# Minibinder design against the molybdopterin synthase sulfur carrier subunit

The binder covers a patch of the molybdopterin synthase sulfur carrier subunit made of strands, adjoining loops and the C-terminal tail, where hydrophobic and charged side chains lie close together. All structures and outcomes here reflect what a model predicts, and none comes from an experiment.

Target: MIRVLLFANLQEEAGRSELQIEKENITVAELKDIVATEYNVPVLAPIMVAINEEYANEDDTIQSGDVVALIPPVSGG

Starting design, a 94-residue helical minibinder: MSEEDEKEVARRLRKIIKKIKKDHEEAKKMLRELKKEFPELKNFVQTLIDIIDMPRDSKRAMRKLLELALFWFAMESLSREDYEELAEEVKKNF

Predicted complex (target, then binder):
């Protein structure tokens, strides 16, 4: 179970502050695609991603039990 | 944002960070006012509000997320000195 924390406009788009995703051993890029397609939250670059409160790159992997924060860009319009 | 606006935002953020430990609701009220005055920062400010509202018992997790959000903001809007002062203020209060 991966917990995805959503903030600001991402939280508004999802209608919830957190997603729970039954996956393991996926990349940050793959997680973004899942969030966009399966939960209808358009995760547009640039977005800062943190895994367990640490900055993460697109190629970093996410394991079951991780908490992933999606932090939208400062200027969101 | 103008350099004057950046300085004012940094000043307001320092006051807000000091308030977070003592009174989350007042800190959020101050953030909502900041969002109204600087609508171009609405996602950043709302992100800070959402971090404060998280159902969390750990001061460390809140601190680390606040530092990340401030770092993200600093890359676009603040001098390094202002960022370092804000980050230090977060560490002092959590």
């Amino acid at each position: 179970m991966i917990r995805v924390l959503l903030f600001a406009n991402l939280q508004e788009e999802a209608g919830r502050s957190e997603l729970q995703i039954e996956k393991e051993n996926i990349t940050v890029a793959e997680l973004k695609d899942i969030v966009a397609t399966e939960y209808n939250v358009p995760v547009l670059a640039p977005i800062m991603v943190a895994i367990n409160e640490e900055y993460a790159n697109e190629d970093d992997t996410i394991q079951s039990g991780d908490v992933v924060a999606l932090i939208p860009p400062v200027s969101g319009g | 944002m103008s350099e004057e606006d950046e300085k004012e935002v940094a000043r307001r953020l320092r006051k807000i960070i000091k308030k977070i430990k003592k009174d989350h609701e007042e800190a959020k009220k101050m953030l909502r006012e900041l969002k109204k005055e600087f609508p171009e920062l609405k996602n950043f400010v709302q992100t800070l509000i959402d971090i404060i509202d998280m159902p969390r018992d750990s001061k460390r997790a809140m601190r680390k997320l606040l530092e990340l959000a401030l770092f993200w903001f600093a890359m676009e809007s603040l001098s390094r000195e202002d960022y370092e002062e804000l980050a230090e203020e977060v560490k002092k209060n959590f």

At the start, binder helix 3 lies against target Phe7 and Ala8, while helix 4 runs past target Glu53, Met48 and the tail around Val74. Each variant is built on and compared with the current lead, initially the starting design. Substitutions always refer to the binder.

## 1. p.Asp50Met + p.Ile51Leu + p.Phe73Leu + p.Glu76Gln

Predicted affinity decreases sharply, and the model cannot place the binder reliably. In the lead, Asp50 and Ile51 touch target Phe7, while Phe73 and Glu76 touch target Val74. Methionine's side chain cannot reproduce Asp50's hydrogen bond to the target's Ala8 backbone, one possible cause among several.

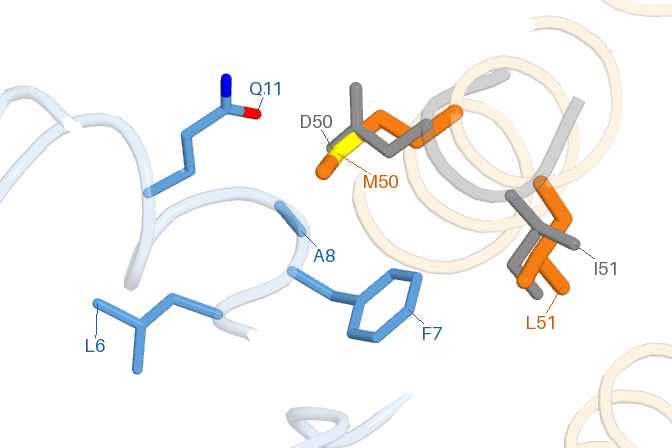
p.Asp50Met and p.Ile51Leu near target Phe7 and Ala8, with old side chains gray, new ones orange and target residues blue. Each close-up shows one of several predicted models, with close polar atoms joined by dashes; the text counts only contacts that most of the models share.

## 2. p.Phe44Tyr + p.Leu68Tyr + p.Glu76Asn

This combination brings a large decrease in predicted affinity and leaves the binding pose uncertain. The lead's Phe44 and Glu76 contact target Val74, and Leu68 rests on target Met48. The tyrosines may crowd these hydrophobic contacts or bury unpaired hydroxyls.

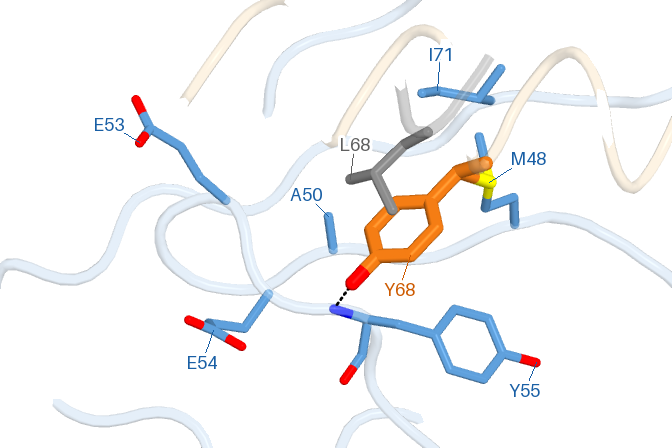
p.Leu68Tyr near target Met48, Glu53 and Tyr55.

## 3. p.Ala61Asn + p.Leu68Gly + p.Trp72Phe + p.Phe73Pro

Predicted affinity decreases steeply, with no dependable docking arrangement. All these helix 4 positions touch the target in the lead: Ala61 at Glu53, Leu68 and Trp72 at Met48, and Phe73 at Val74. Glycine and proline tend to destabilize helices, so the support for these contacts may be failing.

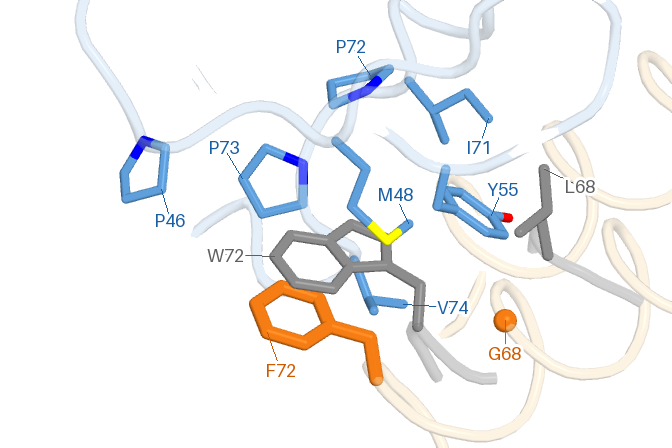
p.Trp72Phe and p.Leu68Gly near target Met48, Pro72 and Pro73.

## 4. p.Asn43Glu + p.Met54Ser + p.Trp72Val + p.Glu76Lys

A large decrease in predicted affinity follows, and the binder's placement is unresolved. The lead's Asn43 touches target Ala8 and Asn9, Met54 touches Phe7, and Trp72 and Glu76 meet the tail. Serine and valine offer less packing surface, but the accompanying charge changes could also matter.

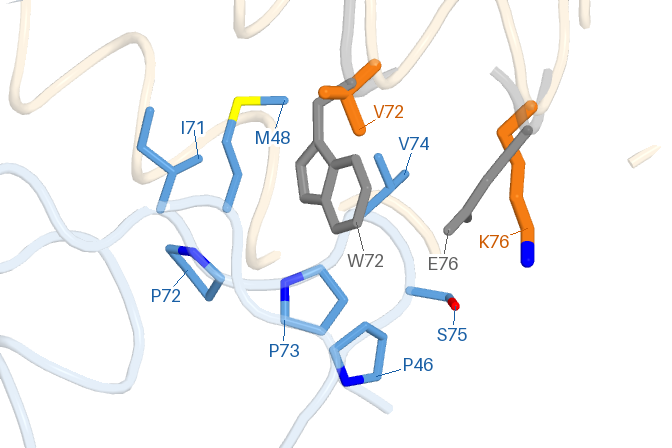
p.Trp72Val and p.Glu76Lys, overlaid on the lead's pose, near target Met48, Pro72 and Val74.

## 5. p.Ile51Leu + p.Phe73Tyr

Predicted affinity is essentially unchanged, and the starting design remains the lead. Leu51 still meets target Phe7 and Tyr73 still meets target Val74, although binder Lys42 loses touch with target Gly77. Preserving hydrophobic bulk at 51 and a ring at 73 appears sufficient here.

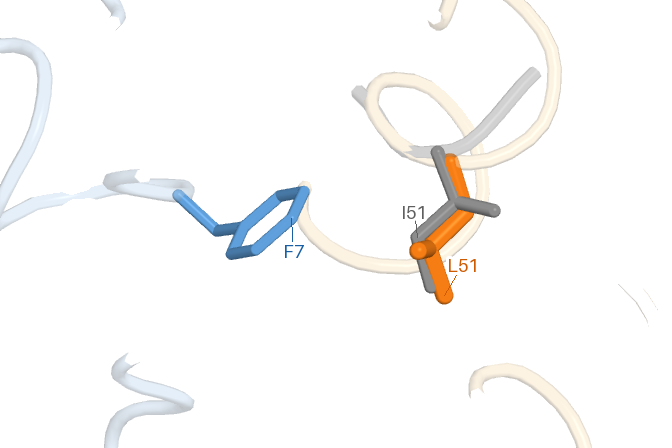
p.Ile51Leu beside target Phe7.

## 6. p.Ser58Glu + p.Ala61Arg

Predicted affinity increases, and this variant becomes the current lead. Ser58 has no stable target contact, whereas Glu58 forms a salt bridge with target Arg3. Arg61 turns alanine's simple contact with target Glu53 into a salt bridge and also reaches target Val67.

The new charge pairs plausibly outweigh Arg61's closeness to the like-charged Arg3. They also seem to offset losses elsewhere, including binder Lys64's salt bridge to target Glu54 and binder Met54's contact with target Phe7.

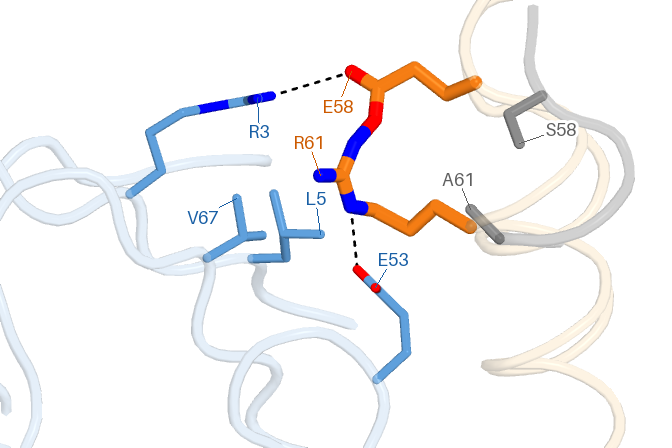
p.Ala61Arg and p.Ser58Glu near target Arg3, Glu53 and Val67.

## 7. p.Val45Ile + p.Lys64Arg + p.Trp72Gln + p.Ala87Ile

With these substitutions predicted affinity increases, and all are carried forward. Gln72 gives up tryptophan's contact with target Ile47 but retains Met48, Pro73, Val74 and the hydrogen bond to the Pro72 backbone, which its amide can supply. Arg64 lies against target Glu53 as lysine does. Positions 45 and 87 make no lasting target contact, and the interface offers no clear reason for the gain.

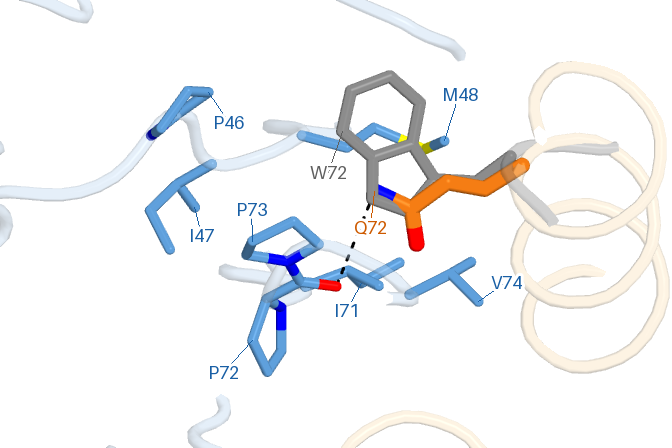
p.Trp72Gln near target Met48, Pro72, Pro73 and Val74.

## 8. p.Asp50Glu + p.Arg64Gln + p.Leu65Val

Predicted affinity decreases greatly, although most contacts survive. Glu50 keeps target Phe7 and the Ala8 backbone hydrogen bond. Gln64 still touches target Glu53 but lacks a complementary charge, and Val65 contacts target Phe7 instead of Glu53. Weaker attraction and valine's poorer fit in a helix may contribute, though the size of the loss is unexplained.

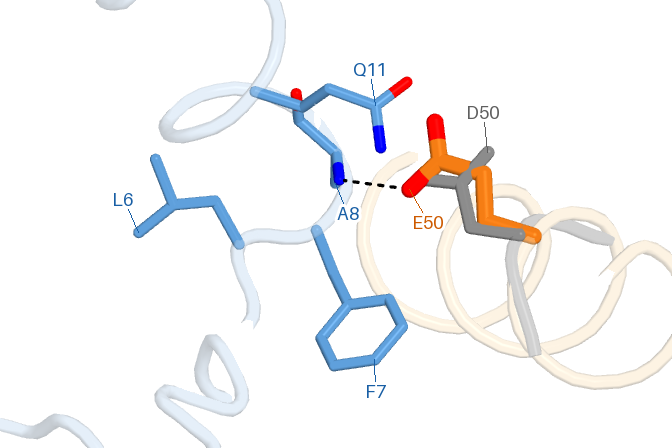
p.Asp50Glu near target Phe7 and Ala8.

## 9. p.Glu6Met + p.Glu26Lys + p.Arg63Glu

The result is an increase in predicted affinity, making this the current lead. None of these positions, in helices 1, 2 and 4, steadily touches the target before or after. Binder Leu65 gains target Ala69, while binder Gln72 loses target Pro73 and its hydrogen bond to Pro72. Any benefit is presumably indirect, perhaps through the binder's fold.

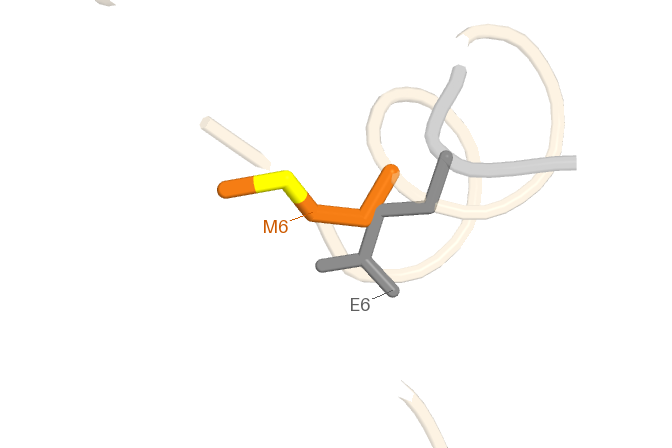
p.Glu6Met, with no target residue close enough to be drawn.

## 10. p.Glu58Ala + p.Arg61Lys + p.Met62Lys + p.Arg64Lys

Predicted affinity decreases. Ala58 cannot pair with target Arg3, and Lys61 loses the Glu53 salt bridge and Val67 contact while staying near Arg3's positive charge. Lys64 still touches target Glu53, and position 62 stays off the interface. The missing salt bridges are the likeliest explanation.

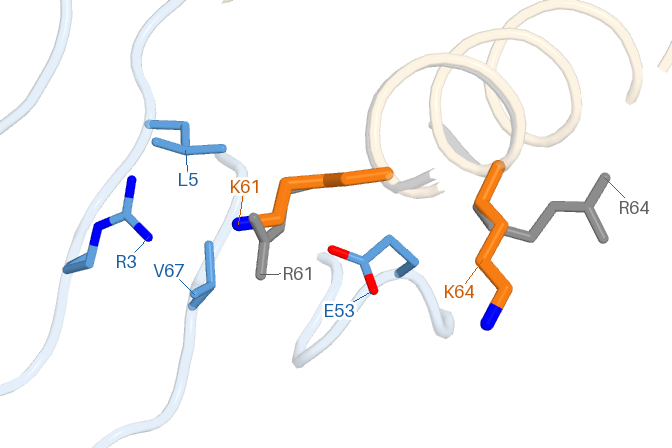
p.Arg61Lys and p.Arg64Lys near target Arg3, Glu53 and Val67.

## 11. p.Phe44Tyr + p.Asp50His + p.Gln72Phe

Here predicted affinity decreases substantially. Tyr44 maintains contact with target Val74, but His50 keeps only target Phe7, dropping the Ala8 backbone hydrogen bond. Phe72 holds target Met48 and loses Val74, as does binder Glu76. Loosening both the Ala8 loop and the tail could account for the decline.

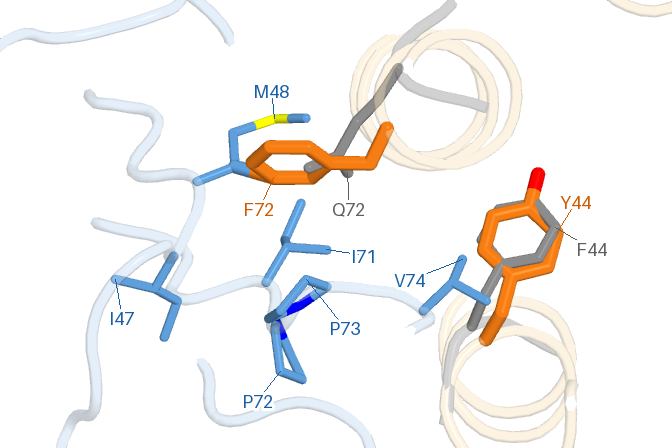
p.Gln72Phe and p.Phe44Tyr near target Met48 and Val74.

## 12. p.Met54Tyr + p.Glu58Pro + p.Arg61Glu

The decrease in predicted affinity is large. Where Met54 only grazes target Leu5, Tyr54 packs against it and hydrogen-bonds to target Arg3 and Glu18. However, Pro58 abandons the Arg3 salt bridge, and Glu61 puts a negative charge beside target Glu53. The poorer charge match apparently overwhelms whatever tyrosine adds.

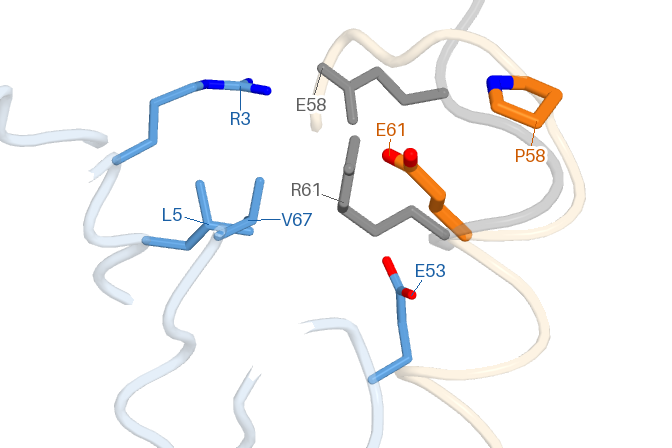
p.Arg61Glu and p.Glu58Pro near target Arg3 and Glu53.

## 13. p.Glu58Asp + p.Arg61Lys

Predicted affinity decreases even though both charges are conserved. Asp58 makes no stable contact with target Arg3, and Lys61 touches target Glu53 without a salt bridge and misses Val67. Binder Leu65 also loses target Ala69. Glutamate's reach and arginine's broad guanidinium group probably matter as well as charge.

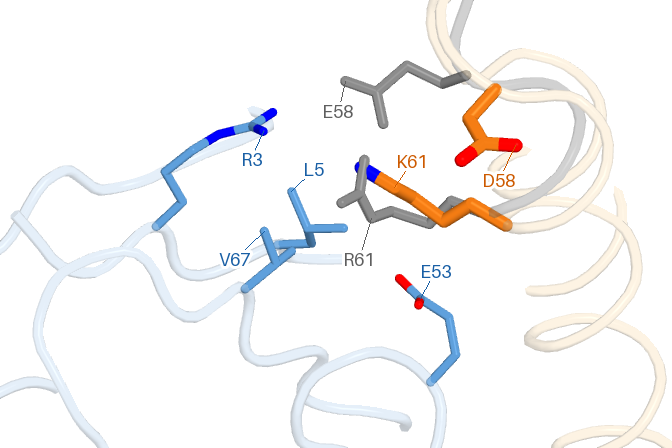
p.Arg61Lys and p.Glu58Asp near target Arg3, Glu53 and Val67.

## 14. p.Gln46Phe + p.Asp50Asn + p.Gln72His + p.Ser77Glu

This variant shows a decrease in predicted affinity. Phe46 still touches target Ala8, and Asn50 preserves both the Phe7 contact and the Ala8 hydrogen bond. Glu77 meets target Val74 more fully than serine, but His72 and Glu76 lose it. The pattern resembles variant 11, suggesting that these rings fit the tail less well than the lead's flexible Gln72.

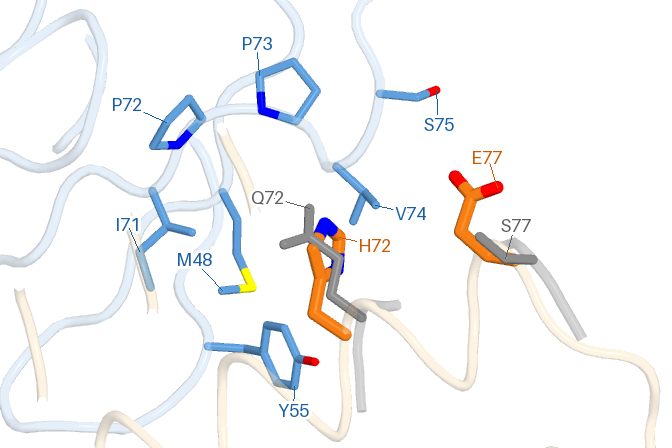
p.Gln72His and p.Ser77Glu near target Met48 and Val74.

## 15. p.Glu40Asp + p.Leu65Tyr

Predicted affinity decreases. The shorter Asp40 loses glutamate's faint contact with target Val74, Ser75 and Gly76. Tyr65 adds target Leu5 to leucine's Glu53 and Ala69 contacts. Binder Arg64 gains a hydrogen bond to the target's Glu53 backbone, while Leu68 loses Glu53. The larger ring may displace helix 4, but the contacts do not settle the cause.

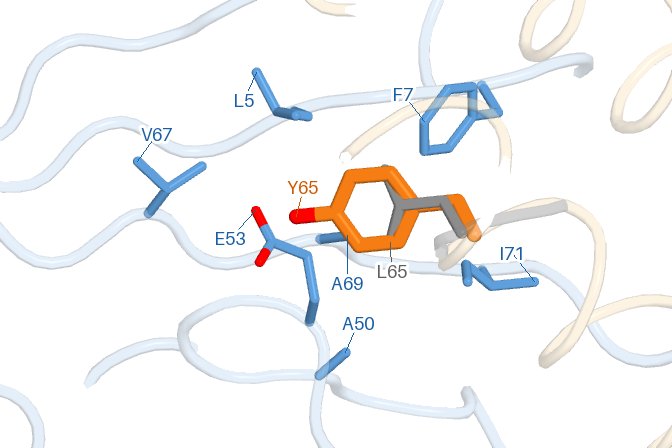
p.Leu65Tyr near target Leu5, Glu53 and Ala69.

## 16. p.Asp50Glu + p.Glu58Asn + p.Gln72Asp + p.Phe73Asp

Predicted affinity decreases drastically, and no trustworthy pose emerges. The lead's Asp50 bonds to target Ala8, Glu58 pairs with Arg3, Gln72 touches Met48 and Val74, and Phe73 touches Val74. Asparagine removes the charge at 58, and the aspartates at 72 and 73 would be costly to bury against hydrophobic side chains.

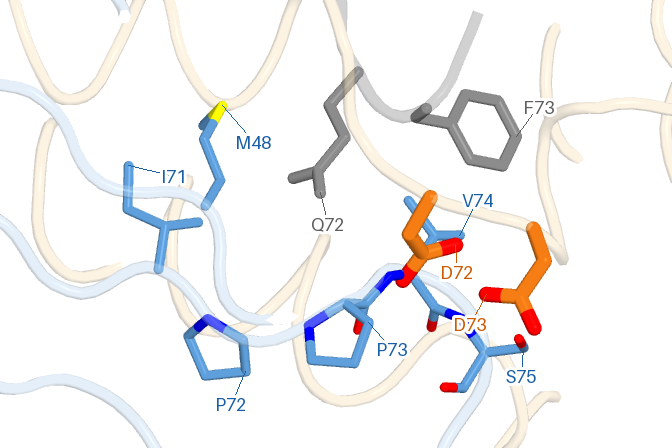
p.Gln72Asp and p.Phe73Asp, overlaid on the lead's pose, near target Met48 and Val74.

## The final design

Variant 9 is the best overall, combining its substitutions with those of variants 6 and 7. Its interface is confidently modelled, and its predicted affinity is far above that of the starting design.

Final sequence: MSEEDMKEVARRLRKIIKKIKKDHEKAKKMLRELKKEFPELKNFIQTLIDIIDMPRDEKRRMERLLELALFQFAMESLSREDYEELIEEVKKNF

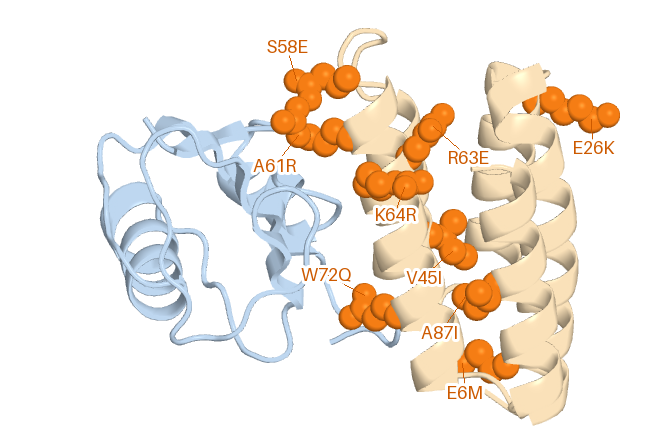
The final complex, with the target pale blue, the binder pale orange and side chains that differ from the start as orange spheres.

## What the predictions favor

The clearest preference is for charge partners with suitable reach: binder Glu58 for target Arg3, and binder Arg61 for target Glu53. Binder Arg64, Leu65 and Leu68 also surround Glu53, with Leu65 reaching target Ala69 and Leu68 hydrogen-bonding to target Tyr55 through the backbone.

At target Phe7 and Ala8, the predictions favor keeping Asp50 as a hydrogen-bond acceptor, flanked by Thr47 and an aliphatic residue at 51, with Asn43 and Gln46 alongside. Target Val74 suits a hydrophobic surround of binder Leu41, Phe44 and an aromatic residue at 73, joined by Glu76. Binder Gln72 spans target Met48 and Val74.

Changes to avoid include shortening or neutralizing Glu58, lysine or glutamate at 61, replacing Asp50 or Leu65, and glycine or proline within helix 4. Replacing Gln72 with phenylalanine or histidine is also disfavored, as are aspartates at 72 and 73. Because these substitutions are tested only in groups, their individual effects remain inferences.